# Shaping a nanobody against a Porphyromonas DUF4810 protein

The target is a DUF4810 domain-containing protein from Porphyromonas, possibly one domain of it.

Target sequence: MRHLYPVRGVLCALGALLLSSCATTPSLYGWGNYEATSYAVAKTPSEQNLQRLIQVYEELITHPKGTRQLPPPGICAEYGYLLIKQGKPEEGRKLLEREIALYPESSIFIQTLLKRLF

The site is mostly helical, with hydrophobic and aromatic residues (I61, Y79, L95) among charged ones (E58, E91, K94, R98), and loops contributing H63 and K88. The binder is a nanobody, numbered sequentially rather than by an antibody scheme.

Starting sequence: QVQLVESGGGLVQAGGSLRLSCAASGRTKRPILMGWFRQAPGKEREIVGAINEILGEIYYADSVRGRVTISRDYAQNTVYLQMNSLKPEDTAVYYCAARTKFVGSSTYEPSNFDYWGQGTQVTVSS

Structure prediction before any mutation:
Amino acid sequence: MRHLYPVRGVLCALGALLLSSCATTPSLYGWGNYEATSYAVAKTPSEQNLQRLIQVYEELITHPKGTRQLPPPGICAEYGYLLIKQGKPEEGRKLLEREIALYPESSIFIQTLLKRLF
Amino acid sequence: QVQLVESGGGLVQAGGSLRLSCAASGRTKRPILMGWFRQAPGKEREIVGAINEILGEIYYADSVRGRVTISRDYAQNTVYLQMNSLKPEDTAVYYCAARTKFVGSSTYEPSNFDYWGQGTQVTVSS
């Protein structure tokens, strides 16, 4: 009898641990190397670091991960802004518009940004 | 390296349809820009249409707009060119082309594509 109580307590605790593990929410978006790469650009703004960040943007857009399998929020907008600053305004505008299509809640912010850039 | 293999060319009567396929393979990332070009005898290679995965758009040349549809099967890494209402003027060698790391150009000139298929003949009889 006493031997069975510890086993019952362990089984309940193991069940709770398993449920907690199973309750871990998978990430909606995969960010890849974005955080480290964007930090490197901010710390040392070199052409090499900028090209690495561009590659991350493109990977996140074309091979999206996470449960939603979409470019993460803000990525199309950030890359679109960069393209505008690099003298590619048509391409940049299209990416900003794509951000609105993916995330309609960004519409007011992105439209305001477009008015400032054009 | 990306390898491109076209299929689906052939002989068809005017007004008919053909579906071309381009399977992309290789150890590199999926092509970001994939497109179809054609070259008629004595003419320069010209764009037919392209999928730009960064911009999220499909481009069609004016000469084929409304008669062709480009689509993609990501699971098979294949791009299709559905051609309808074919005309004798559509007779050409059709090439699949791809670029994996170039972004942002609004021009679909042949020089913007790094990888090319061998081409498939499409002949439209009157």

Nothing here has been made or tested: all structures and binding effects are predictions. Each trial mutates the incumbent, the best design so far, and is compared with it.

## The three loops and their helical site

Trial 1 is V103L, in CDR3, where the valine only grazes target K88. The variant's predicted grip is about the same. Leucine brushes target E58 and K88, apparently to little effect, and binder I32 loses contact with target T62.

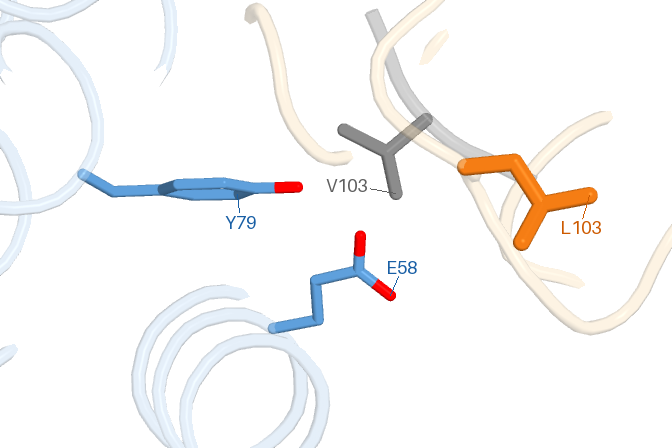
V103L beside target E58 and Y79, with the old side chain gray, the new one orange and target residues blue. Dashes in these pictures mark polar contacts in a single prediction; a bond that most other predictions lack is treated as absent in the text.

Trial 2 combines K29S in CDR1 with I54H in CDR2. The lysine forms a salt bridge with target E59, while the isoleucine packs against target E58, I61, T62, Y79 and L95 and hydrogen-bonds to R98 through its backbone. Predicted affinity comes out far behind, with no reliable pose. Polar histidine may suit this largely nonpolar patch poorly, but the two mutations cannot be separated.

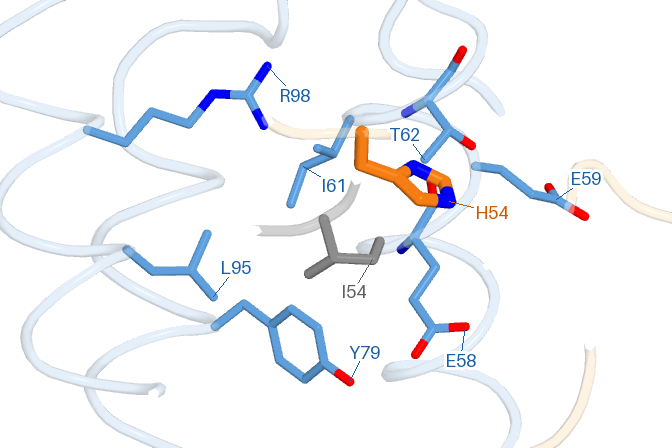
I54H overlaid on the earlier pose, among target I61, T62, Y79 and L95.

Trial 3 is L55F, at a CDR2 leucine resting against target E91, K94 and L95. Predicted binding is lower, and the complex cannot be modelled with confidence. A rigid ring may not fit where leucine does.

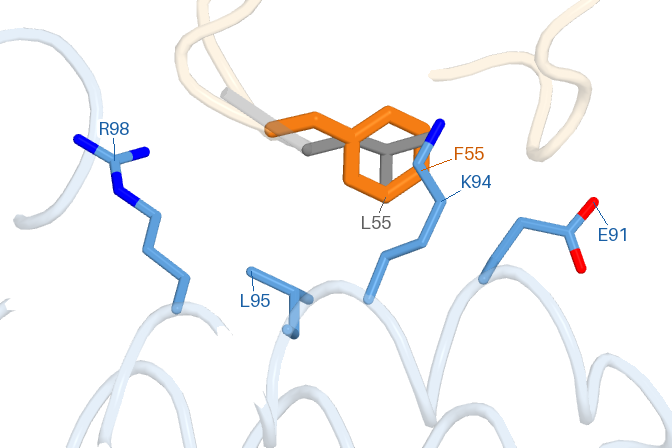
L55F with target E91, K94, L95 and R98.

Trial 4 returns to the valine near target K88 with V103N. The modelled grip is tighter, and this variant becomes the incumbent. N103 makes a backbone hydrogen bond to K88, and binder S106 now bonds to target E91 through its side chain instead of its backbone. Asparagine may help by letting the loop settle differently in polar surroundings.

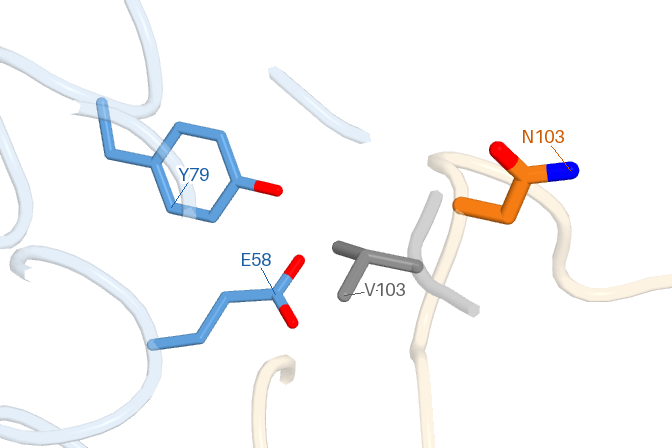
V103N near target E58 and Y79.

## CDR2 beside target K94 and R98

Trial 5 pairs G56P with E57L. The glycine lightly touches target R98, and the glutamate packs against target K94 and forms a salt bridge with it. Computed affinity falls far behind, and no convincing pose emerges. Proline could distort the loop, and leucine cannot pair with a charge.

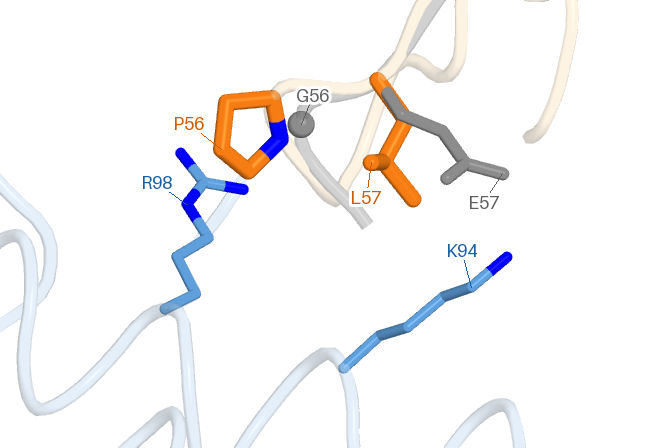
G56P and E57L overlaid on the earlier pose, beside target K94 and R98.

Trial 6 makes E57Y and F102E, replacing the partner of target K94 and a CDR3 ring that lies against target Y79 and E91. Predicted binding is far lower, again without a dependable pose. Either change could be responsible: one removes a salt bridge, and the other puts an acid near the acidic E91.

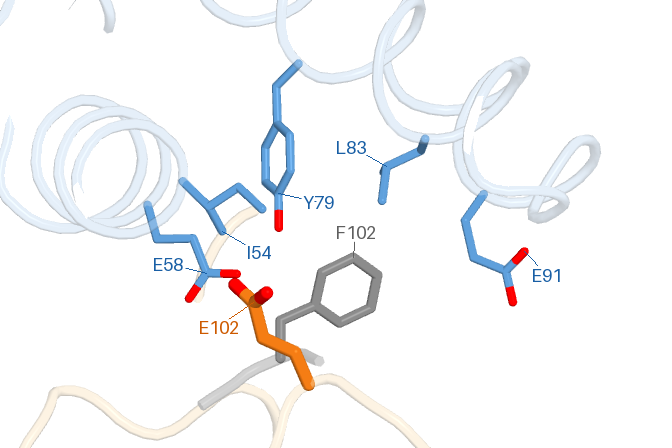
F102E overlaid on the earlier pose, near target E58, Y79, L83 and E91.

Trial 7 tests E57L alone, at that same salt bridge to target K94. The predicted grip is far looser, and the pose is uncertain. This mutation is enough to account for trial 5, so proline's effect stays unknown. Both replacements at 57 are uncharged, suggesting that the negative charge matters.

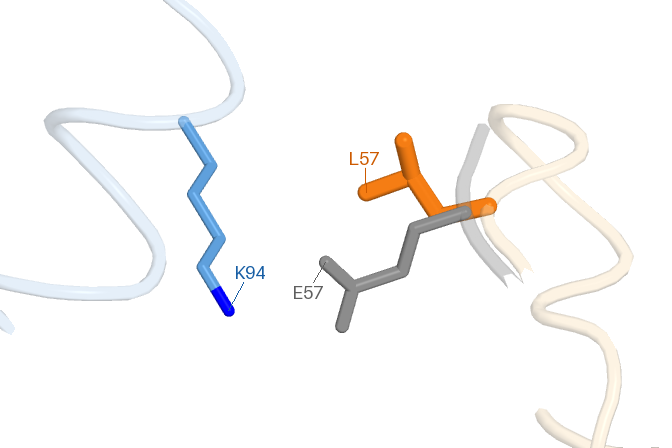
E57L overlaid on the earlier pose, facing target K94.

## The flanks of CDR2 and CDR3

Trial 8 combines G56T, at the glycine near target R98, with N103D, at the asparagine bonded to target K88. Modelled affinity comes out about even. T56 packs against R98, while D103 bonds through its backbone to target E58 but brings like charges together. A gain and a penalty may cancel, or both may be small.

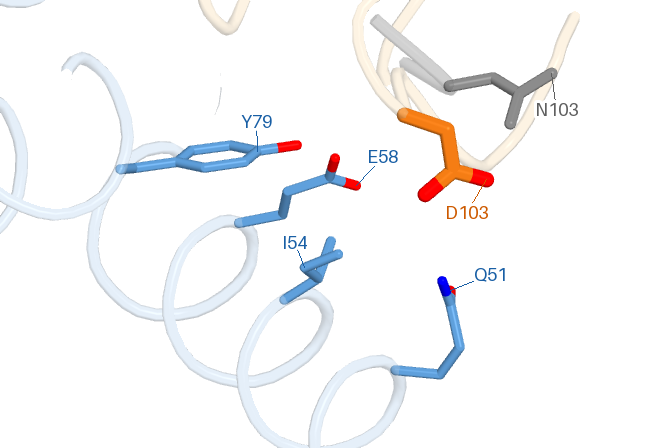
N103D among target Q51, I54, E58 and Y79.

Trial 9 makes E53Y and G104Y. The glutamate contacts target T62 and bonds to R98 through its backbone, and the glycine skims target L83, K88 and E91. Predicted binding is roughly steady. Y53 keeps the same contacts, while Y104 packs against E91 and adds backbone bonds to target E58 and K88. Extra contacts need not mean a better design.

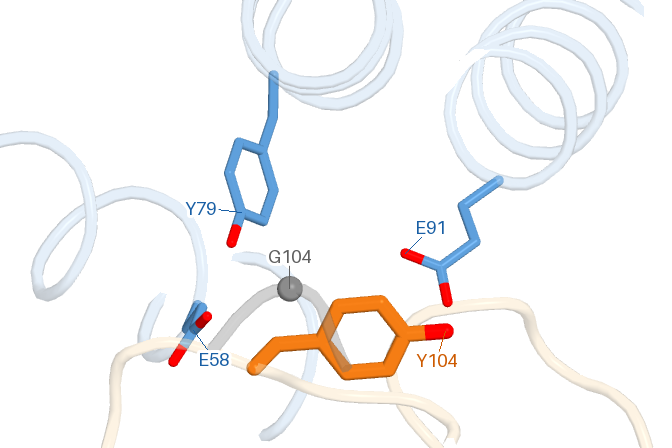
G104Y with target E58, Y79 and E91, the old binder overlaid on the new pose.

Trial 10 is F102V, shrinking the ring that meets target Y79 and E91. The computed grip is looser. Valine contacts target Q55 and E58 instead, and binder R30 stops packing against target H63. A new backbone bond from binder G104 to target K88 apparently cannot replace the ring's packing.

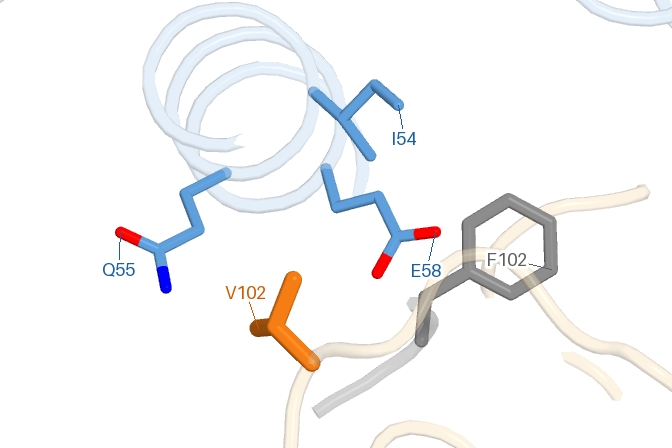
F102V near target I54, Q55 and E58, the old binder overlaid on the new pose.

Trial 11 is G104R, at the glycine skimming target L83, K88 and E91. Predicted affinity comes out behind. Arginine reaches target Q51 and I54, hydrogen-bonds to Q86 and makes a backbone bond to K88, but binder R30 again loses its packing on target H63. Accommodating this long, charged side chain may shift the binder unfavorably.

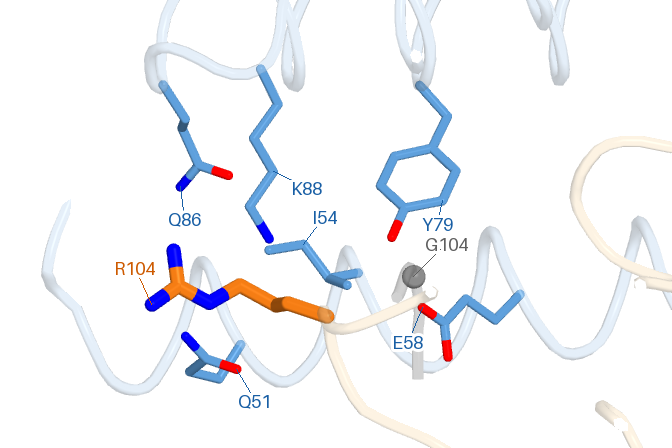
G104R among target Q51, I54, Q86 and K88, the old binder overlaid on the new pose.

## The patch around target Y79 and E58

Trial 12 couples E53Y with I54L. Both original residues contact target T62 and R98, and the isoleucine also packs against target E58, Y79 and L95. Predicted binding is lower. Y53 preserves its contacts, whereas L54 gains target I61 and loses L95. Since E53Y was part of a neutral pair in trial 9, leucine's different branching is the likelier cause, though it is not isolated.

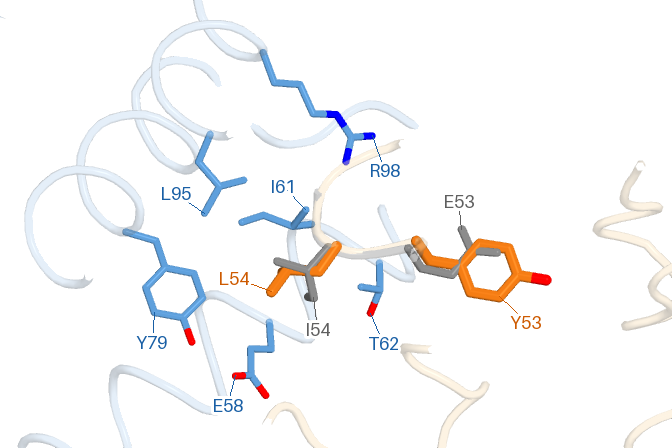
E53Y and I54L with target I61, T62, Y79, L95 and R98.

Trial 13 makes G56V and K101F, where the glycine and the CDR3 lysine only just reach target R98 and E58, respectively. The modelled grip is tighter, and both mutations enter the incumbent. V56 packs against R98, F101 lies across target I54, Q55 and E58, and binder K29 gains packing on target E59. Either new side chain could help by covering more nonpolar surface.

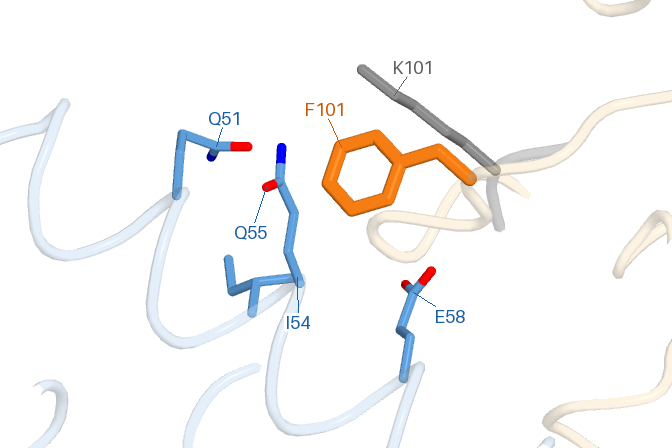
K101F against target Q51, I54, Q55 and E58.

Trial 14 combines I54V with N103V. The binder's isoleucine now packs against target E58, I61, T62 and L95 and bonds to R98, while its asparagine bonds to target Q51, E58 and K88. Computed affinity comes out far behind. V54 picks up target Y79 but loses I61, T62 and R98, and V103 keeps only the backbone bond to E58. Binder L55 and F101 also lose some packing. Reversing trial 4 probably contributes, and valine may underfill the patch at 54.

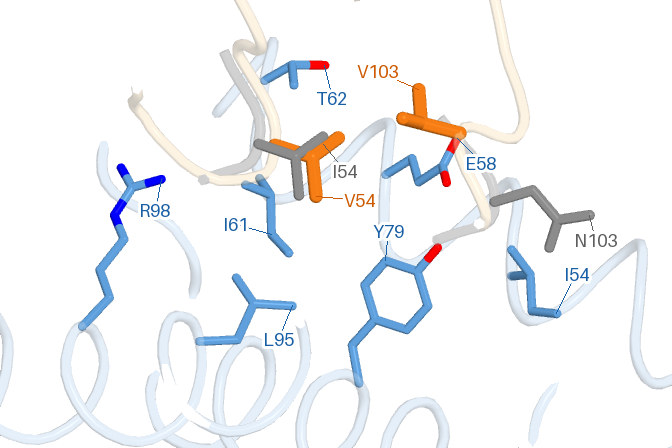
I54V and N103V with target E58, I61, T62, Y79 and L95.

Trial 15 is F102L, at the ring that packs against target Y79 and E91 and now has a backbone bond to E58. Predicted binding is far lower. Leucine keeps the bond but loses both packing contacts, and the loop's hydrogen bonds rearrange. Together with F102V, this suggests that hydrophobicity alone is insufficient and a broad, flat ring is needed.

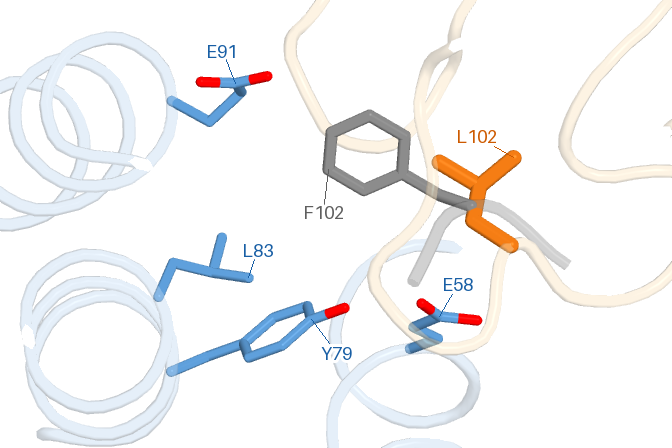
F102L among target E58, Y79, L83 and E91.

## Contacts at target R98 and T62

Trial 16 is V56S, at the valine resting on target R98. The predicted grip is essentially unchanged, and serine still contacts R98. Valine's hydrophobic bulk therefore seems dispensable, which points toward F101 as the main contributor in trial 13 without proving it.

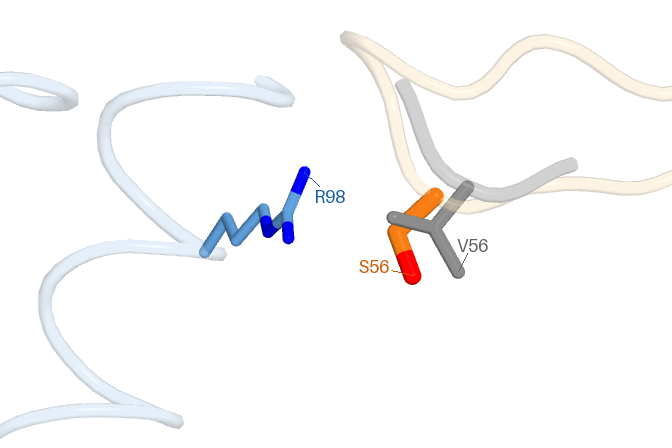
V56S beside target R98.

Trial 17 is I32P, at a CDR1 isoleucine touching target T62. Modelled affinity comes out ahead, and the mutation is kept. Proline retains the T62 contact, while binder K29 loses its packing and salt bridge with target E59. The contacts do not explain the gain, though proline may stiffen the loop in a useful shape.

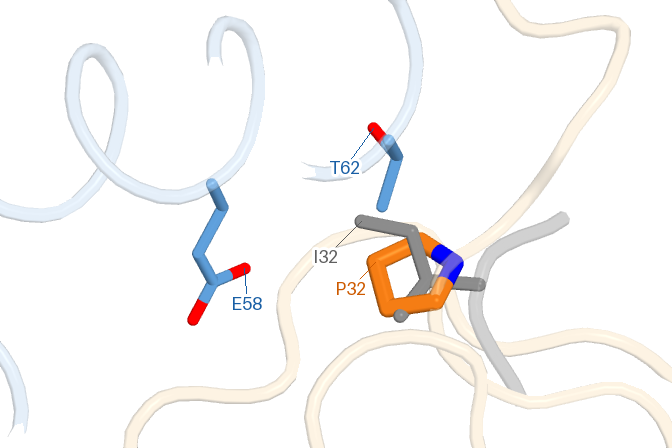
I32P near target E58 and T62.

## What the target wants

The best design carries I32P, G56V, K101F and V103N. It is predicted to bind far better than the starting nanobody, with a confidently modelled interface.

Final sequence: QVQLVESGGGLVQAGGSLRLSCAASGRTKRPPLMGWFRQAPGKEREIVGAINEILVEIYYADSVRGRVTISRDYAQNTVYLQMNSLKPEDTAVYYCAARTFFNGSSTYEPSNFDYWGQGTQVTVSS

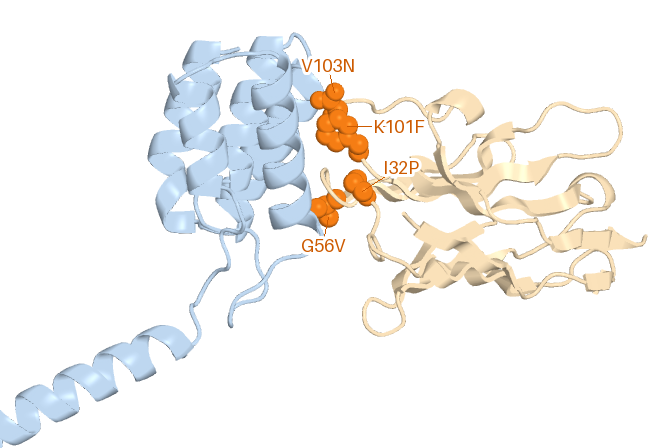
The final complex, with the target pale blue, the binder pale orange and side chains that differ from the start as orange spheres.

In CDR2, the predictions favor isoleucine at 54 against target I61, T62 and L95, leucine at 55 beside target E91, K94 and L95, and glutamate at 57 paired with target K94. Position 56 accepts small side chains against target R98.

In CDR3, they favor phenylalanine at 101 across target Q51, I54, Q55 and E58, another at 102 against target E91, and asparagine at 103, whose backbone bonds to target E58, Y79 and K88. In CDR1, they favor proline at 32 beside target T62, while the salt bridge from binder K29 appears expendable.

The changes they disfavor are removing the charge at 57, replacing the ring at 102, and placing phenylalanine at 55 or arginine at 104. Every variant that alters binder I54 also fares worse, although each carries a second mutation.